User: How does this 90-residue minibinder sit on its target, an Agenet domain-containing protein from flowering plants?

Starting design: MTRAERLAEALRREFPDRGTVVLPDGRTVPLDAEFLRSDDGRRYVGLLLSYAQRQGRLDAPAFMERFRDEFAAVFPDFDALLAEFRRRRR

Target: MEFHEGDKVEVCSKQEGFLGSYYTATVVKKLDLNSFAVQYTNLVEEEDMSKLLIETVSADEVRPVPPRIKFGSGFSAFDKVDAFDNDGWWAGKVTGQRGPLYFVYFETTGDEIGYHVSRLRIHLDWANGKWVSSKNMVS

Folding the sequences together gives this model.
């Protein structure tokens, strides 16, 4: 899938502090074969917080926005999810539910955080032009 | 002390409950200079700082500036790492 100006995408940073995160952006333009200028939906310029951040990202850090998948009953233990936190999505795994909160485990640091279902989505990988789930429920 | 040893000490002081790390393969290793020099160690520290920033428990850019020399010795592209934390903090 080729990306063009105006396309909504997610940036999947390869930086050590942000592996497993997905930040929504809009393609501003293709800069060359291997890079895009993108404008983030939620991140702002350091020197002017009234301006959305525009930065160059490599093409292999960009994916489409995943489809919305509806679950009637919420999430189960061991479901792979993304949790919306700090203006981006963070991949983890559901370990349980207590009241209105689903607890999500982040395996690299061993941390577990509770989120309302409204901050969760099914985790999907973008591979070979297709969405892939641990549940084999998408295309 | 090496710069990596000083960084390990600073991290253990900042995160006193993280003196040992459980790797994805189940092994338990100390948070020490040897670990920090590995790809797994750098990944762990980056995500630990990001976790602490998300929880509002640490100004990660300020901590990274305070220990700039130590981080630069461990992270090959430290300026890029710091810049990304600054962009994501706000």
């Amino acid at each position: 899938m080729e990306f063009h100006e105006g396309d909504k995408v997610e940036v999947c940073s390869k930086q050590e502090g942000f592996l497993g995160s997905y930040y929504t952006a809009t393609v501003v333009k293709k800069l060359d074969l291997n890079s895009f200028a993108v404008q983030y939906t939620n991140l702002v310029e350091e020197e002017d917080m009234s301006k959305l951040l525009i930065e160059t990202v490599s093409a292999d850090e960009v994916r489409p926005v995943p489809p919305r998948i509806k679950f009637g009953s919420g999430f189960s233990a061991f479901d792979k999810v993304d949790a919306f936190d700090n203006d981006g999505w963070w991949a983890g795994k559901v370990t349980g539910q207590r009241g209105p909160l689903y607890f999500v485990y982040f395996e690299t640091t061993g941390d577990e955080i509770g989120y309302h279902v409204s901050r969760l989505r099914i985790h999907l990988d973008w591979a070979n032009g297709k969405w892939v789930s641990s549940k084999n429920m998408v295309s | 002390m090496t710069r990596a040893e000083r960084l390990a000490e600073a991290l253990r002081r900042e995160f006193p409950d993280r003196g040992t790390v459980v790797l994805p393969d189940g092994r338990t290793v100390p948070l020490d200079a040897e670990f920090l020099r590995s790809d797994d160690g750098r990944r762990y520290v980056g995500l630990l700082l990001s976790y602490a920033q998300r929880q509002g428990r640490l100004d990660a850019p300020a901590f990274m500036e305070r220990f700039r020399d130590e981080f630069a010795a461990v992270f090959p592209d430290f300026d890029a790492l710091l810049a990304e934390f600054r962009r994501r903090r706000r």

Model: It leans mainly on helices 3 and 5. Helix 3 lies across target Gly17, Leu19, Trp90 and the stretch from Thr108 to Ile113, while helix 5 gathers around target Phe18. Binder Arg18 and Arg87 form salt bridges with target Asp111 and Glu55, respectively. All structures and binding effects here are inferred by computation rather than measured.

User: In the first round, is p.Arg42Asn with p.Arg43Ile an upgrade for the binder?

Model: No, a large predicted downgrade. On helix 3, Arg42 grazes target Glu16 and Arg43 rests against target Leu19. The variant cannot be placed reliably, so its contacts are unknown. Losing two positive charges near an acidic residue may contribute.

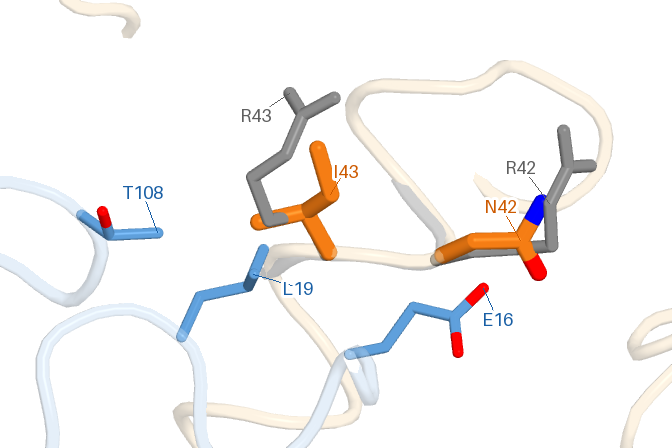
Mutations p.Arg42Asn and p.Arg43Ile are overlaid on the earlier pose, with old side chains gray, new ones orange, and target Glu16, Leu19 and Thr108 blue. Here and below, any dashes link polar atoms that lie close in one sampled model; the description keeps to bonds found in a majority of the models.

User: Were the binder to carry p.Leu47Val and p.Phe85Ala, how would it fare?

Model: Likely far worse than the start. Leu47 on helix 3 touches target Gly17 and Thr108, and Phe85 on helix 5 covers target Gly17 and Phe18. Shrinking both plausibly hollows out the interface, and no dependable pose emerges.

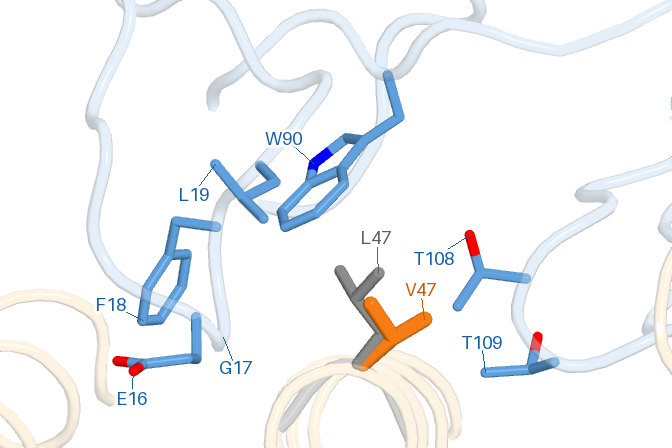
Mutation p.Leu47Val is overlaid on the earlier pose near target Gly17, Phe18 and Thr108.

User: Consider p.Leu47Val alone. Does it raise, lower or preserve binding?

Model: It lowers predicted binding sharply. Even with binder Phe85 intact, the placement is uncertain. Valine may be too short to reach target Gly17 and Thr108, and its branching suits helices less well.

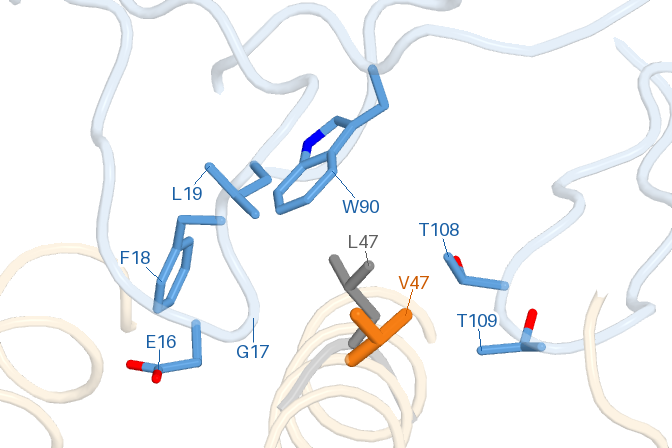
Mutation p.Leu47Val is shown with target Gly17, Leu19 and Thr108.

User: Is the interaction likely to be reinforced by p.Ala60Val, p.Glu84Arg and p.Phe85Leu?

Model: No, likely badly undermined. Ala60 on helix 4 makes no lasting contact, whereas binder Glu84 hydrogen-bonds to target Ser13 and, like Phe85, touches target Phe18. The charge reversal or the lost ring could matter, but there is no trustworthy pose to judge from.

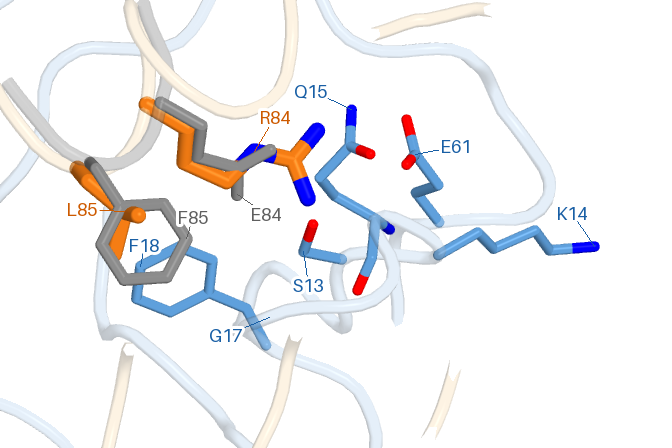
Mutations p.Glu84Arg and p.Phe85Leu are overlaid on the earlier pose near target Ser13, Gln15 and Phe18.

User: Is p.Arg89Phe an upgrade?

Model: Yes, a large predicted upgrade. Arg89, in the loop after helix 5, has no stable partner, but phenylalanine nestles against target Phe18, Asn86 and Trp90. Binder Arg88 also gains a hydrogen bond to target Tyr40. The ring probably helps by covering an aromatic patch. This becomes the best design so far.

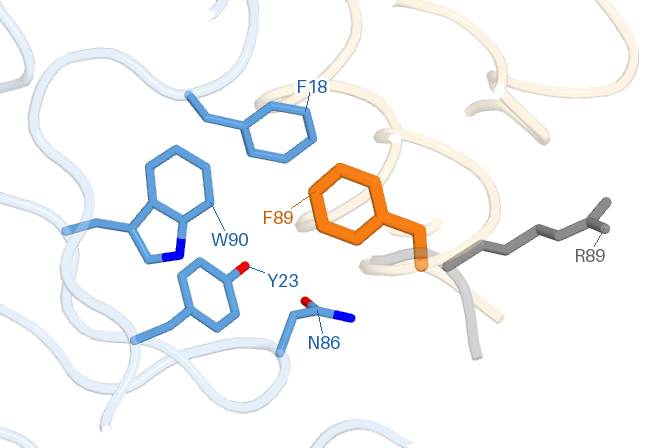
Mutation p.Arg89Phe is shown with target Phe18, Asn86 and Trp90.

User: How would that design fare with p.Arg43Glu and p.Arg90Pro?

Model: Likely much worse. Binder Arg43 lies against target Leu19 and Thr108, and the terminal Arg90 against target Val44 and Met49. The variant finds no convincing placement. Glutamate might be repelled by target Glu16, or proline might constrain the tail.

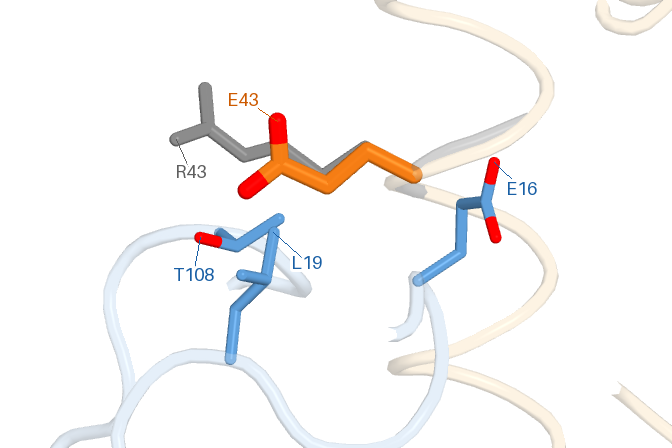
Mutation p.Arg43Glu is overlaid on the earlier pose near target Glu16, Leu19 and Thr108.

User: Consider p.Ala4Thr with p.Leu47Gln. What happens to binding?

Model: It is predicted to rise. Binder Gln47 keeps leucine's contacts with target Gly17 and Thr108 and adds hydrogen bonds to the backbone of target Gly17, Phe18 and Leu19. Binder Ser50 also settles against that glycine. Position 4 on helix 1 stays out of the interface, so the amide is the likelier cause, though it is not tested alone. Both mutations carry forward.

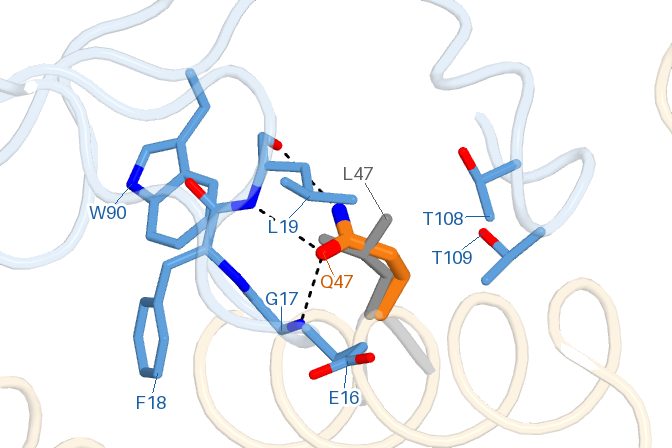
Mutation p.Leu47Gln is shown with target Gly17, Phe18, Leu19 and Thr108.

User: Are p.Tyr44Phe and p.Arg88Phe likely to reinforce the interaction?

Model: No, they likely undermine it severely. Either ring at binder position 44 touches target Thr109. Phe88 still meets target Phe18, Tyr23 and Leu43, but forfeits arginine's hydrogen bond to target Tyr40 and salt bridge with Glu55. This suggests that packing cannot replace those polar links.

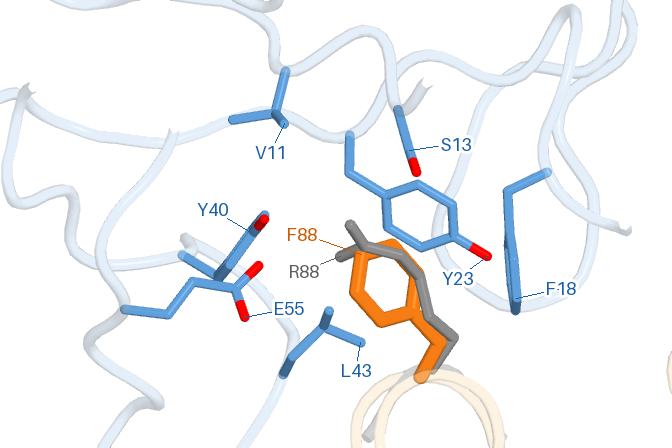
Mutation p.Arg88Phe is shown with target Phe18, Tyr23, Tyr40 and Glu55.

User: Is p.Asp40Glu an upgrade?

Model: No, more of a predicted sidegrade. Neither acid at this helix 3 position engages the target steadily, and the charge is unchanged. The best design so far stands.

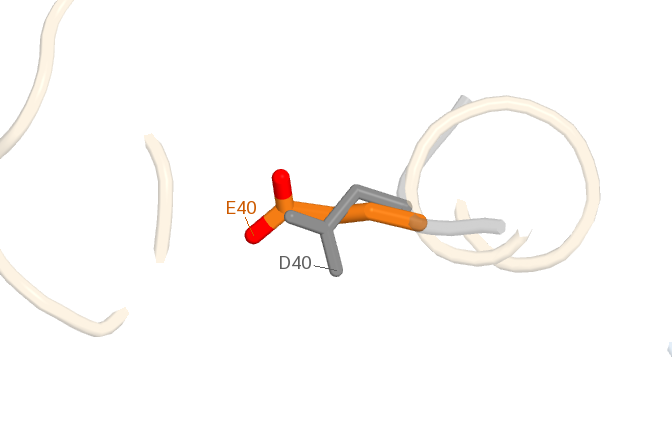
Mutation p.Asp40Glu is shown with no target residue close enough to draw.

User: Were the binder to carry p.Ser38Thr, how would it fare?

Model: Likely on par with the best design so far. This loop position has no persistent target contact with either small hydroxyl side chain, and the mutation is not adopted in this round.

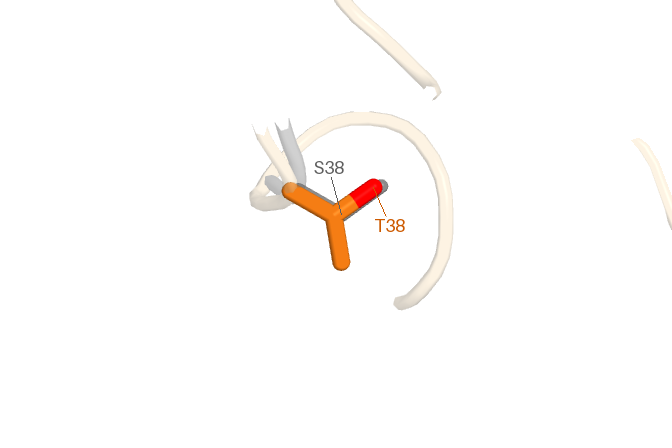
Mutation p.Ser38Thr is shown with no target residue within drawing range.

User: Consider p.Arg42Tyr with p.Gln55Arg. Do they raise, lower or preserve binding?

Model: They lower predicted binding greatly. On helix 3, Tyr42 meets target Glu16 more fully than arginine does, and position 55 keeps touching target Ile113. However, binder Arg43 shifts from target Leu19 to Glu16, binder Pro24 leaves target Glu107, and binder Gln47 loses its hydrogen bond to target Gly17. The helix may be seated less well.

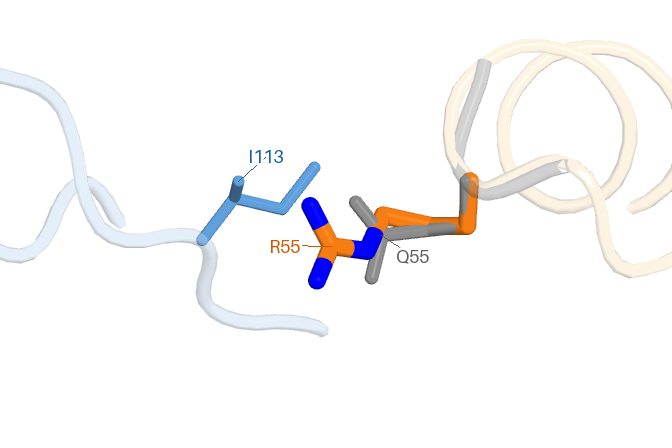
Mutation p.Gln55Arg is shown with target Ile113.

User: Is the interaction likely to be reinforced by p.Phe75Leu, p.Glu84Val and p.Phe89Gln?

Model: No, likely heavily undermined. Binder loop position 75 lets go of target Glu16, Val84 cannot hydrogen-bond to target Ser13, and Gln89 abandons target Phe18, Asn86 and Trp90. Binder Arg42 and Leu81 pick up target Glu16, but the previous round's losses recur. Given the earlier result for Phe89, removing that ring probably contributes.

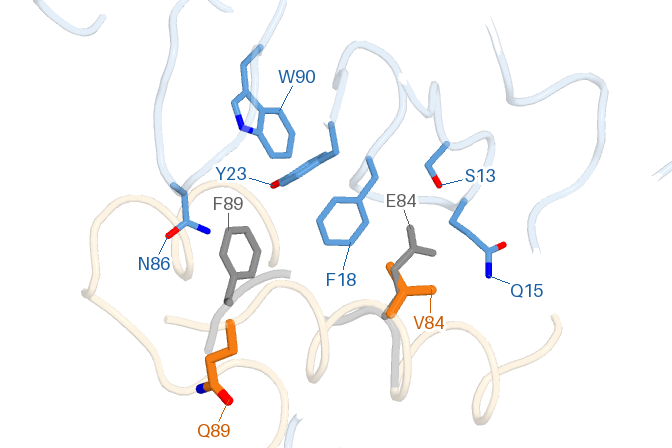
Mutations p.Glu84Val and p.Phe89Gln are shown with target Ser13, Phe18 and Trp90.

User: Is p.Gly46Ser with p.Tyr51Arg an upgrade?

Model: No, a steep predicted downgrade. On helix 3, Gly46 skims target Glu16 and Gly17, while Tyr51 lies on target Asp111 and Ile113. Serine might crowd the target loop and arginine lacks tyrosine's ring, but the variant's pose is too uncertain to confirm either explanation.

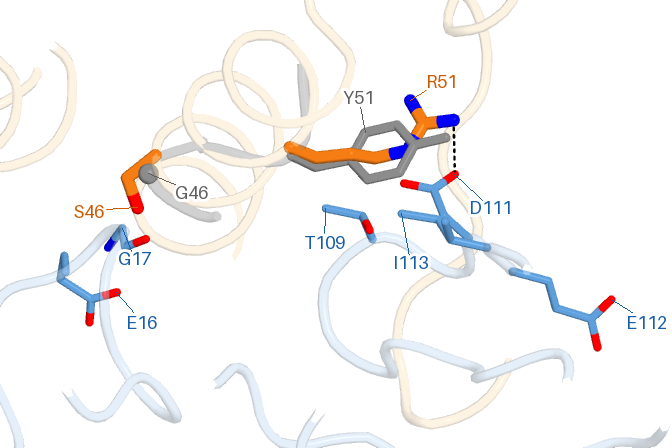
Mutations p.Gly46Ser and p.Tyr51Arg are shown with target Glu16, Gly17, Asp111 and Ile113.

User: How would the binder fare with p.Tyr44Asp accompanying p.Tyr51Arg instead?

Model: Likely far worse than the best design so far. Asp44 gives up tyrosine's contact with target Thr109 and only brushes Thr108. Binder Arg51 hydrogen-bonds to the backbone of target Thr109 and touches Asp111, but leaves Ile113. Among other shifts, binder Arg18 loses its salt bridge to target Asp111, perhaps through competition between the arginines.

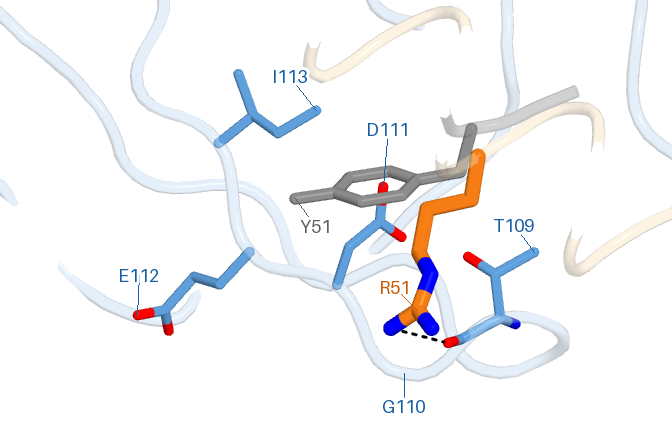
Mutation p.Tyr51Arg is shown with target Thr109, Asp111 and Ile113.

User: Consider p.Ser38Thr, p.Asp40Glu and p.Glu84Ser together. What happens to binding?

Model: It is expected to rise. Binder positions 38 and 40 still lack steady partners. Ser84 keeps target Phe18 but drops glutamate's contacts with Ser13 and Gln15. Binder Leu48, Leu81 and Arg87 gain contacts with target Thr109, Glu16 and Glu46, respectively, while binder Arg54 leaves target Asn86 and binder Arg88 leaves target Leu43. Since the first two mutations look neutral individually, the smaller Ser84 may be letting the helices resettle, although a joint effect is possible. All three are kept.

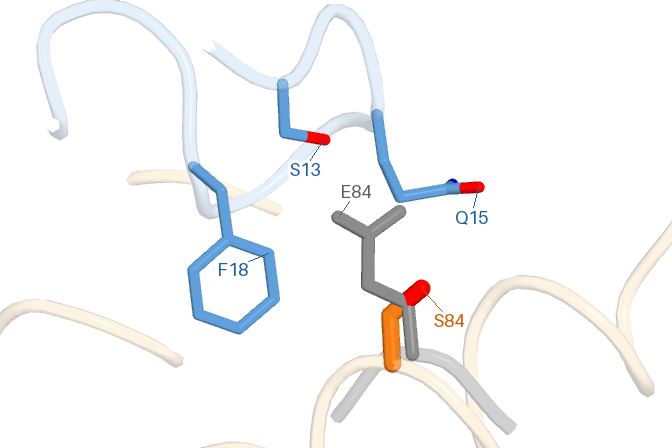
Mutation p.Glu84Ser is shown with target Ser13, Gln15 and Phe18.

User: Are p.Gly46Thr, p.Gln47His and p.Tyr51Arg likely to reinforce the interaction?

Model: No, they likely undermine it greatly, and no reliable pose results. Threonine adds bulk beside target Glu16 and Gly17, histidine may miss glutamine's bonds to the target backbone, and arginine replaces the ring lying on target Ile113. Their effects cannot be separated.

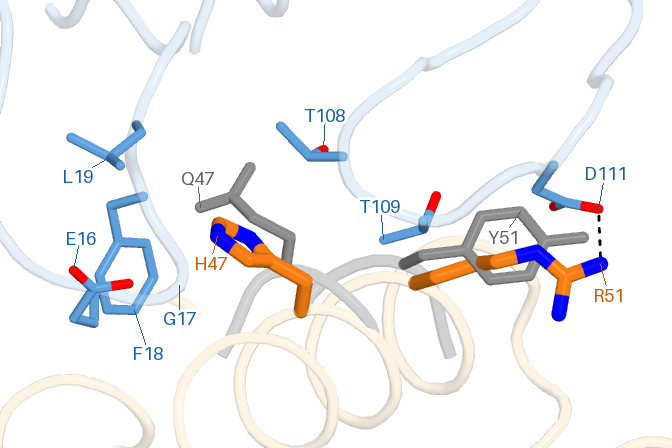
Mutations p.Gln47His and p.Tyr51Arg are shown with target Gly17, Phe18, Leu19 and Asp111.

User: Which design is best overall?

Model: The one carrying p.Ala4Thr, p.Ser38Thr, p.Asp40Glu, p.Leu47Gln, p.Glu84Ser and p.Arg89Phe. It is predicted to be far better than the start, with a confidently modelled interface.

Final design: MTRTERLAEALRREFPDRGTVVLPDGRTVPLDAEFLRTDEGRRYVGQLLSYAQRQGRLDAPAFMERFRDEFAAVFPDFDALLASFRRRFR

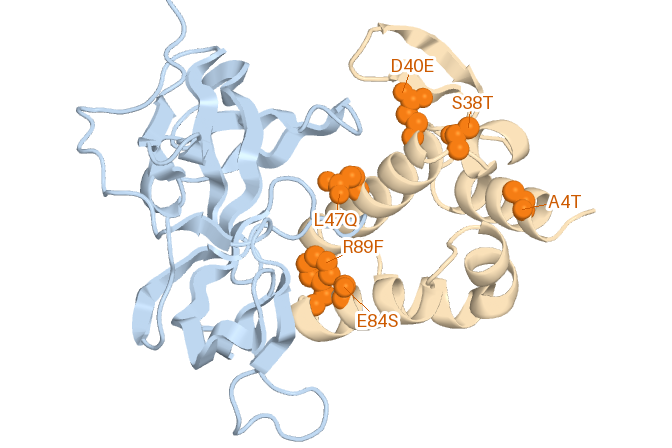
The whole final complex shows the target in pale blue, the binder in pale orange, and side chains that differ from the start as orange spheres.

User: What does this target want from a binder?

Model: The predictions favor an aromatic ring at binder position 89 against target Phe18 and Trp90, the clearest single gain. They also favor glutamine at 47, whose amide reaches the target backbone from Gly17 to Leu19, and more tentatively a small serine at 84.

Combined mutations suggest keeping binder Arg88 for target Tyr40 and Glu55, binder Arg18 for target Asp111, and binder Arg43 for target Leu19. They likewise support the binder's rings at Tyr44, Tyr51 and Phe85, and its compact Gly46.

The predictions argue against shortening position 47 to valine. With less certainty about individual blame, they also disfavor arginine at 51, smaller side chains at 85, and trading the polar links of Arg88 for hydrophobic bulk.